# A nanobody against a putative lipoprotein from Leptonema

The target is a small, cysteine-rich putative lipoprotein from Leptonema, or possibly one domain of it. Its binding site is mostly helical, mixing nonpolar patches with polar and charged groups.

Target sequence: MARILVLAILTLLFTACHDPVEQKCLKICDKVVQCAASDQGAELQTRVRISCMDGCTIHQADILECYNENMECETLGKCMFNAIMSQY

Starting nanobody: QVQLVESGGGLVQAGGSLKVSCAASGRIFILHAMAWFRQAPGKEREFVSGITVSGSTKYADSVKGRFTISRDNTKNTVSLQMDSLKPEDTAVYYCAAEFSFTVDLDFELPAAYWGQGTQVTVSS

Structure prediction before any mutation:
């Protein structure tokens, strides 16, 4: 009984501590892979996704100001470029 | 997908200048780091110059101070201005692209996209 409750509490705490920035970036970067590498093999798609995730977690607040899940690829590229350039 | 087409190669005398250009087509070019590589006959392809998404540049030691890379995101082009050319600069020059959403640039691995190349010949 106590061990089951402890495992359930740890599972809930782990789920509640899940990084919502990572979840949003996963969705954004799935779309980036579709825009930039949909015609490419898994190796290139993985490289694009990794690079996207690294940048998205740094710049997510600025990306989210312009991001819309229905954006066309060129608009998404402009949105993410402006997020990079906001630090300069 | 990204397609890359080089132009501007040709024959030039030593000490002369030449500009090669790379026209890119495809989605979200603005989020790609761009680079120039070259390959002389009987030699391995070598890095010449690169430019990041943010505009930071890198040059091989053999071309520093003589070559200048630039990009124009409104025209989707990257250019390499080559001054004080030497016979050892004779090569096929390749444009390359890699998606990069970070500030750091790493040209050690093959880029995702390559052009067909443009010949630059520097006579003595």

Numbering is sequential along each chain and follows no antibody scheme. Initially, the nanobody's CDR1 loop lies near target Cys73, Gly77 and Phe81, CDR2 also reaches Phe81, and CDR3 stretches from target Leu44 to Tyr88. All structures and outcomes here are computational predictions, with no assay behind them. Each variant mutates the incumbent, the best nanobody so far.

## Alanine 111 to serine, tyrosine 113 to alanine

These mutations leave predicted affinity about as it is, and the starting design stays. Binder Ser111 only grazes the target, while Ala113 gives up the tyrosine's hydrogen bond to the target's Ala36 backbone and its packing against Gln40 and Leu44. The contacts do not explain why this costs so little.

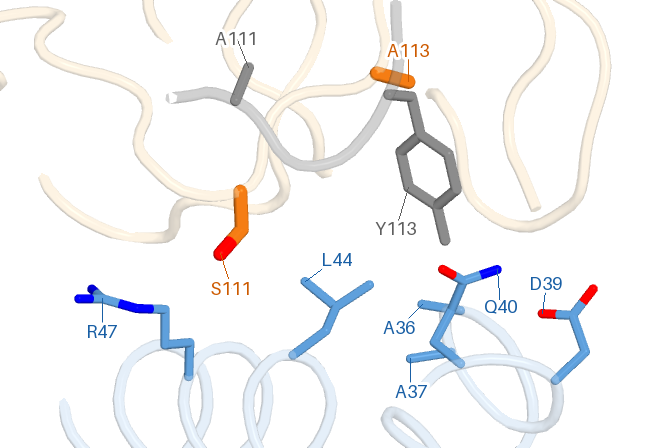
Alanine 111 to serine and tyrosine 113 to alanine near target Ala36, Gln40, Leu44 and Arg47, with old side chains gray, new ones orange and target residues blue. Each close-up shows one of several predicted models, with close polar atoms joined by dashes; only those that persist from model to model count as bonds in the text.

## Threonine 102 to valine, alanine 112 to asparagine

Modelled in complex with the target, this variant is seemingly a weaker binder than the incumbent. Binder position 102 still skims target Ser51 and Asp54, and position 112 still meets target Leu44. A polar amide may suit that leucine less than a methyl group does, but neither mutation is tested alone.

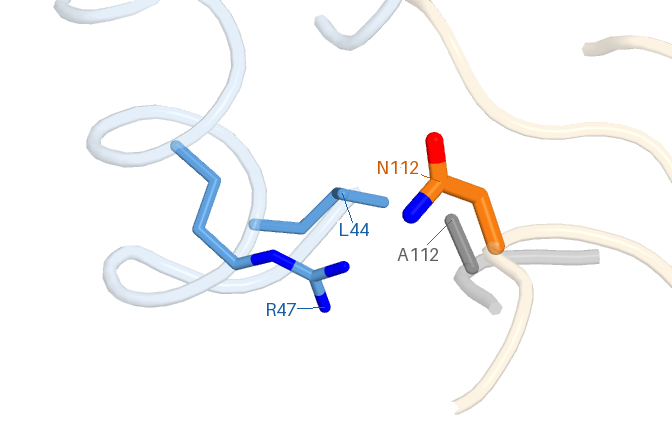
Alanine 112 to asparagine beside target Leu44 and Arg47.

## Isoleucine 28 to tyrosine, alanine 111 to glycine

After these mutations, the binder is expected to gain affinity, and both are carried forward. Binder Tyr28 keeps the isoleucine's contacts with target Ala36, Cys73 and Gly77, adds Cys35, and hydrogen-bonds to the Cys73 backbone. Binder Gly111 remains marginal to the interface. The broad ring and its hydroxyl therefore seem the likelier source of the gain, although neighboring contacts also shift.

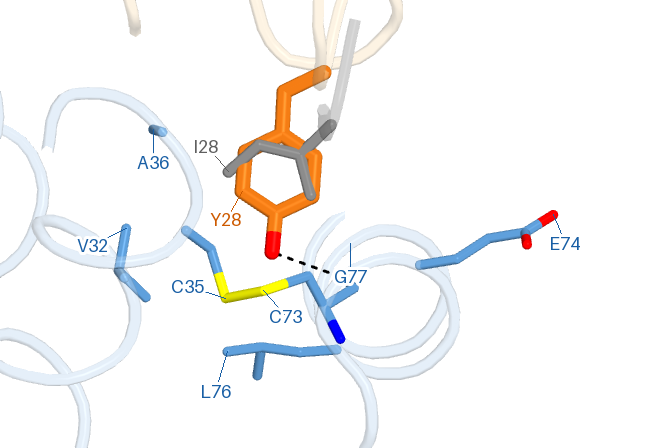
Isoleucine 28 to tyrosine among target Cys35, Ala36, Cys73 and Gly77.

## Serine 54 to threonine, phenylalanine 101 to methionine

Against the target, this pair makes for a better predicted binder, which becomes the incumbent. Binder Thr54, larger by a methyl group, reaches target Met85 as well as Tyr88. Binder Met101 keeps the backbone hydrogen bond to target Ser51 and lies against Cys52, Gly55, Met80 and Ile84, but loses Cys56, His59 and Ile63. Its flexible chain may fit more comfortably than a ring, or the threonine may supply the gain.

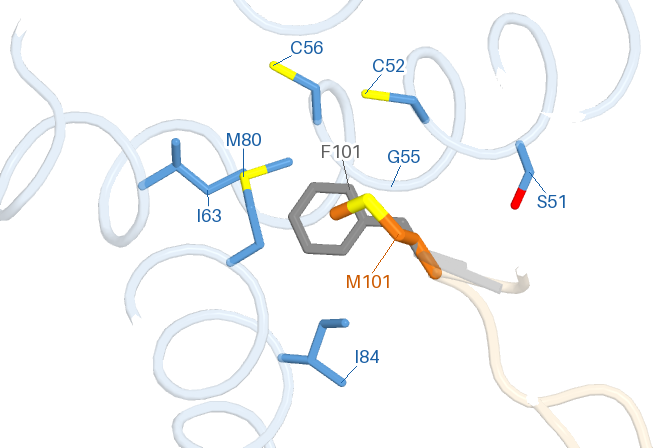
Phenylalanine 101 to methionine among target Cys52, Gly55, Met80 and Ile84.

## Tyrosine 28 to serine, leucine 31 to glutamine

Computationally, this variant binds far less favorably than the incumbent, and it cannot be placed reliably on the target. In the incumbent, Tyr28 spans target Cys35 and Cys73, while Leu31 rests against target Met80 and Phe81. A short serine and a polar glutamine would plausibly cover these nonpolar surfaces poorly.

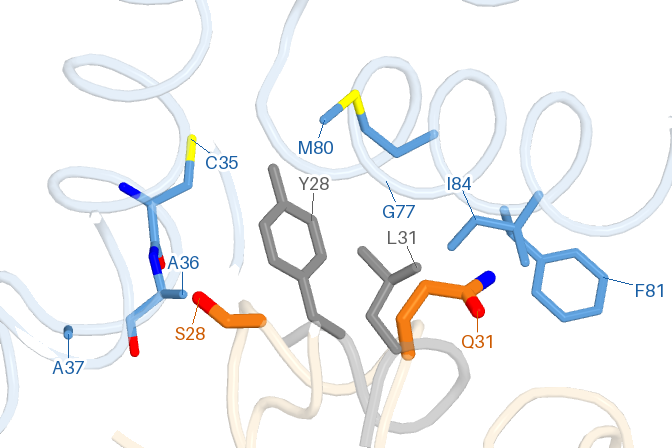
Tyrosine 28 to serine and leucine 31 to glutamine, laid onto the incumbent's pose near target Cys35, Ala36, Met80 and Phe81.

## Isoleucine 30 to leucine, leucine 105 to phenylalanine

These mutations improve predicted affinity, and both join the incumbent. Binder Leu30 meets target Phe81 as isoleucine did, and position 105 has no lasting contact before or after. Elsewhere, binder Glu98 regains a salt bridge to target Arg47, and binder Leu31 and Ala112 return to target Gly77 and Leu44, respectively. The loops may settle differently, since the mutated residues' own contacts do not explain the gain.

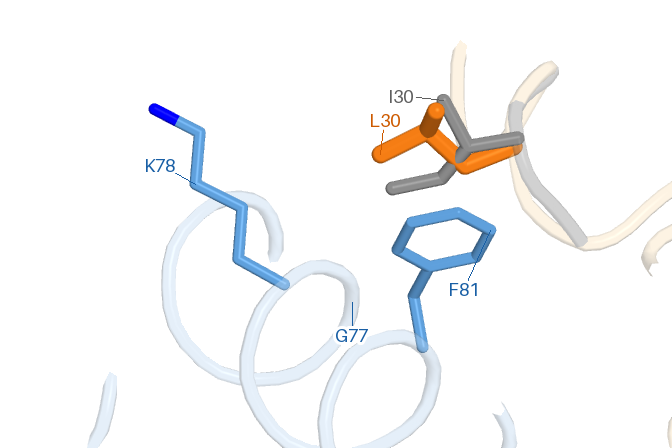
Isoleucine 30 to leucine beside target Gly77, Lys78 and Phe81.

## Threonine 54 to glutamine, phenylalanine 99 to tyrosine

In the modelled complex, this variant appears to be a much weaker binder. Yet binder Gln54 adds contact with target Ile84, and binder Tyr99 retains target Val32, Val48, Ser51 and Cys52 while its backbone gains a hydrogen bond to Ser51. The contacts do not account for the loss, though burying a hydroxyl in a mostly nonpolar pocket could.

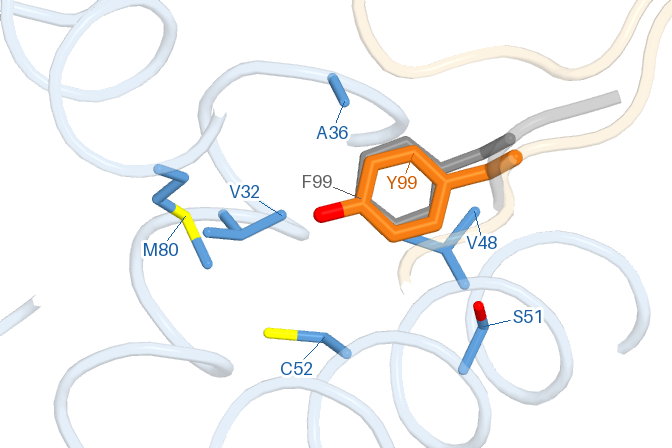
Phenylalanine 99 to tyrosine among target Val32, Val48, Ser51 and Cys52.

## Tyrosine 28 to aspartate, leucine 30 to tyrosine

With these mutations, the binder is expected to show a large loss in affinity. Binder Asp28 holds none of the tyrosine's contacts, whereas binder Tyr30 extends from target Phe81 to Gly77 and Lys78. A short, charged side chain probably cannot replace the ring at position 28, and the extra reach at position 30 does not rescue the variant.

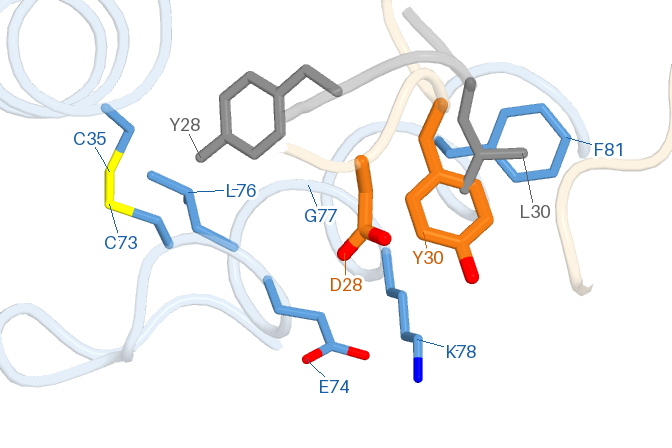
Tyrosine 28 to aspartate and leucine 30 to tyrosine near target Cys73, Gly77, Lys78 and Phe81.

## Tyrosine 28 to glutamine, leucine 30 to lysine

This pair makes for a far worse predicted binder. Binder Gln28 preserves the hydrogen bond to the target's Cys73 backbone but packs only against Ala36, and binder Lys30 stays beside target Phe81. The hydrogen bond thus seems insufficient without the ring, although the new charge at position 30 may also cost.

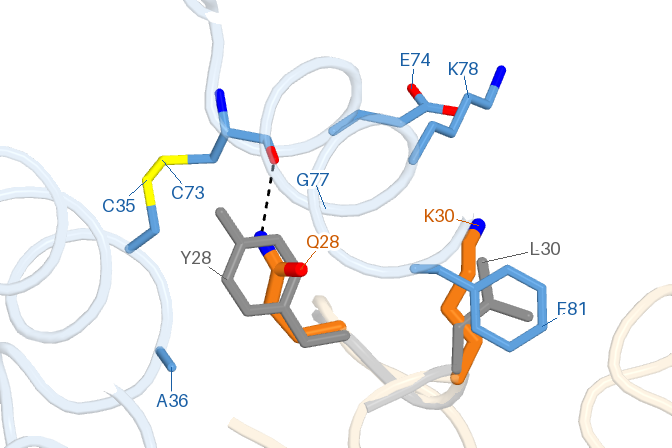
Tyrosine 28 to glutamine and leucine 30 to lysine near target Ala36, Cys73 and Phe81.

## Phenylalanine 99 to aspartate, valine 103 to leucine

In computation, this variant binds much less favorably than the incumbent, with no dependable docking arrangement. Aspartate would put a charge where binder Phe99 sits against target Val32 and Val48, with little to repay its loss of water. That seems more disruptive than lengthening binder Val103 beside target Tyr88.

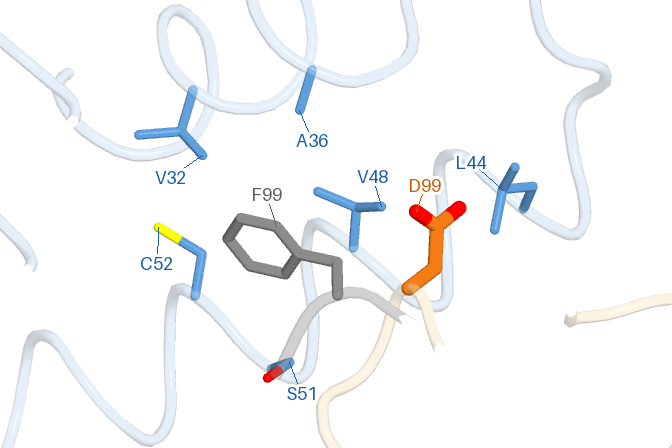
Phenylalanine 99 to aspartate, laid onto the incumbent's pose among target Val32, Val48 and Cys52.

## Leucine 30 to aspartate, methionine 101 to tyrosine

These mutations greatly weaken predicted affinity and leave the binding geometry uncertain. Aspartate would bring a charge to target Phe81, where leucine offered hydrocarbon. Binder position 101 has accommodated phenylalanine, so any penalty from tyrosine may stem more from its hydroxyl than from its ring.

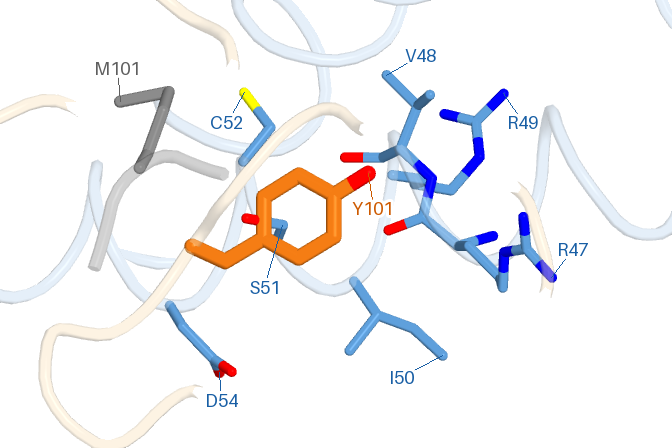
Methionine 101 to tyrosine, laid onto the incumbent's pose near target Val48, Ser51 and Cys52.

## Arginine 27 to glycine, alanine 112 to leucine

Modelled with the target, this variant looks like a far weaker binder. Binder Gly27 loses the arginine's contact with target Cys73, and binder Leu112, despite its size, no longer rests on target Leu44. Glycine may loosen CDR1, or leucine may not fit where alanine did.

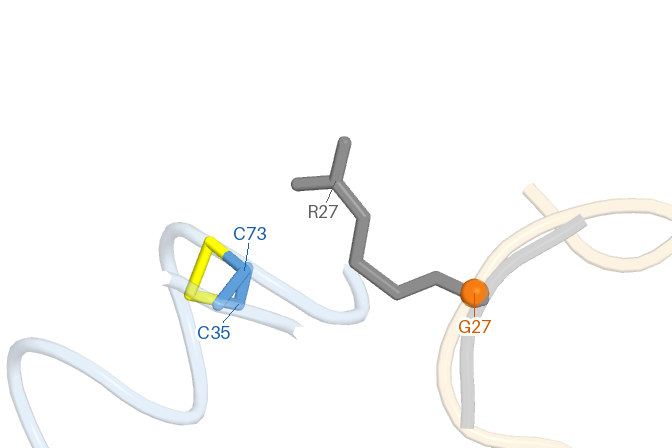
Arginine 27 to glycine beside target Cys35 and Cys73.

## Leucine 31 to phenylalanine, proline 110 to alanine

After these mutations, a steep loss in affinity is predicted. Binder Phe31 keeps target Met80 and Phe81 but trades Gly77 for Ile84, while position 110 still only brushes target Arg47. Binder Val53 and Phe99 lose target Phe81 and Cys52, respectively. The bulkier ring may displace its neighbors, though removing proline could also relax CDR3.

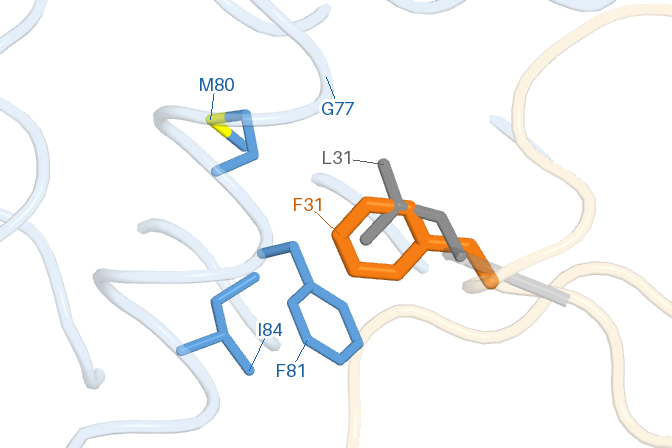
Leucine 31 to phenylalanine among target Gly77, Met80, Phe81 and Ile84.

## Phenylalanine 99 to tyrosine, proline 110 to glutamate

Against the target, this combination is predicted to make a far worse binder. Binder Glu110 gains a salt bridge to target Arg47, and binder Tyr99 again occupies the phenylalanine's pocket. Both Tyr99 variants fare badly with different partner mutations, which strengthens the case against the hydroxyl without proving it.

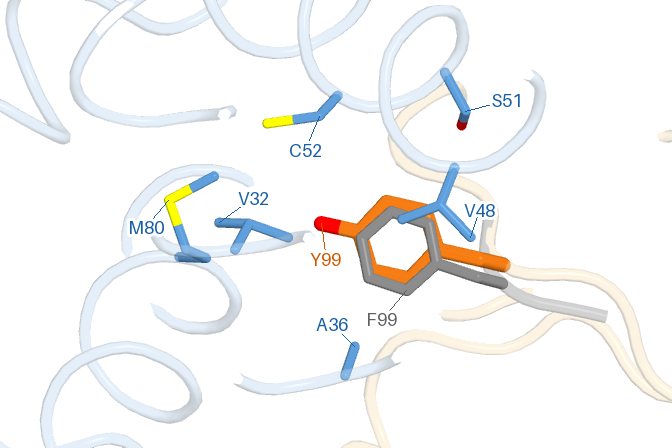
Phenylalanine 99 to tyrosine beside target Val32, Ala36, Val48 and Met80.

## Arginine 27 to histidine, methionine 101 to threonine

Computationally, the binder carrying these mutations compares very unfavorably with the incumbent. Binder His27 exchanges contact with target Cys73 for a hydrogen bond to Glu74. Binder Thr101 adds hydrogen bonds to the target backbone at Ser51 and Gly55, but of the methionine's packing partners keeps only Ile84. The new polar bonds apparently fail to repay the lost nonpolar contact.

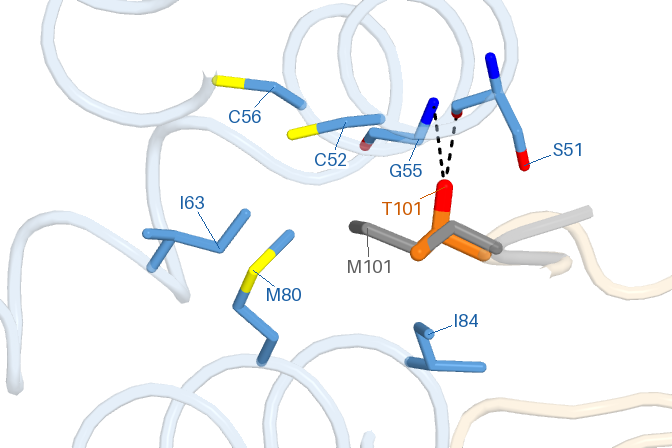
Methionine 101 to threonine among target Ser51, Gly55, Met80 and Ile84.

## Valine 53 to leucine, methionine 101 to serine

This pair sharply weakens predicted affinity, and no trustworthy complex emerges. Serine is probably too small and polar to fill the methionine's place among target Cys52, Met80 and Ile84. Enlarging binder Val53 beside target Phe81 may contribute too.

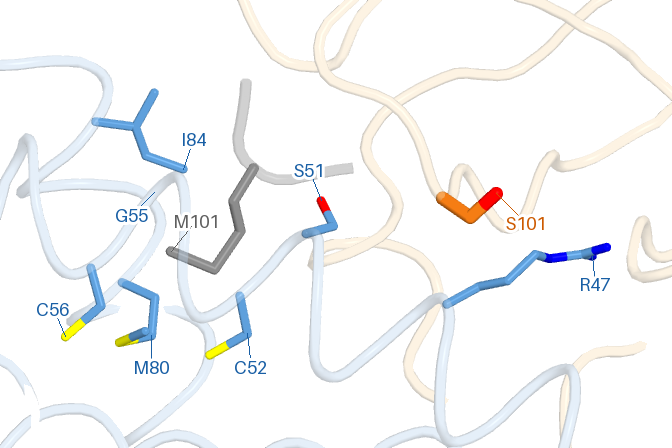
Methionine 101 to serine, laid onto the incumbent's pose among target Cys52, Met80 and Ile84.

## The final design and what the target favors

The best design is the incumbent established by isoleucine 30 to leucine and leucine 105 to phenylalanine, which also inherits Tyr28, Thr54, Met101 and Gly111. It is predicted to bind far better than the starting nanobody, and its interface is modelled with confidence.

Final nanobody: QVQLVESGGGLVQAGGSLKVSCAASGRYFLLHAMAWFRQAPGKEREFVSGITVTGSTKYADSVKGRFTISRDNTKNTVSLQMDSLKPEDTAVYYCAAEFSMTVDFDFELPGAYWGQGTQVTVSS

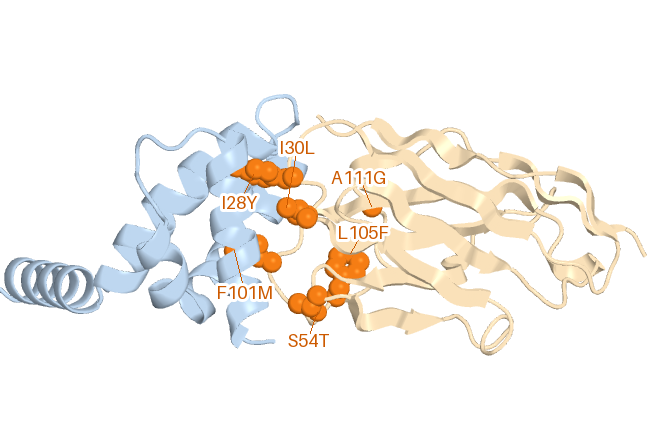
The whole final complex, with the target pale blue, the binder pale orange and side chains that differ from the start as orange spheres.

Because mutations come in pairs, preferences at single positions remain inferences. The predictions favor a largely nonpolar interface built on binder positions 28, 99 and 101. Position 28 suits tyrosine, which combines broad packing with a hydrogen bond to the target's Cys73 backbone. Position 99 suits phenylalanine against target Val32 and Val48, and position 101 suits a sizable hydrophobic chain, such as methionine, against target Met80 and Ile84.

Around this core, they favor aliphatic residues at binder positions 30, 31 and 53 to surround target Phe81, with binder Arg27, Thr54 and a small Ala112 at the edges. They disfavor charged or small polar replacements in the core, charge at position 30, a ring hydroxyl at 99 or 101, and extra bulk at 31 or 112. In these models, an added hydrogen bond or salt bridge does not rescue a variant whose nonpolar fit is disturbed.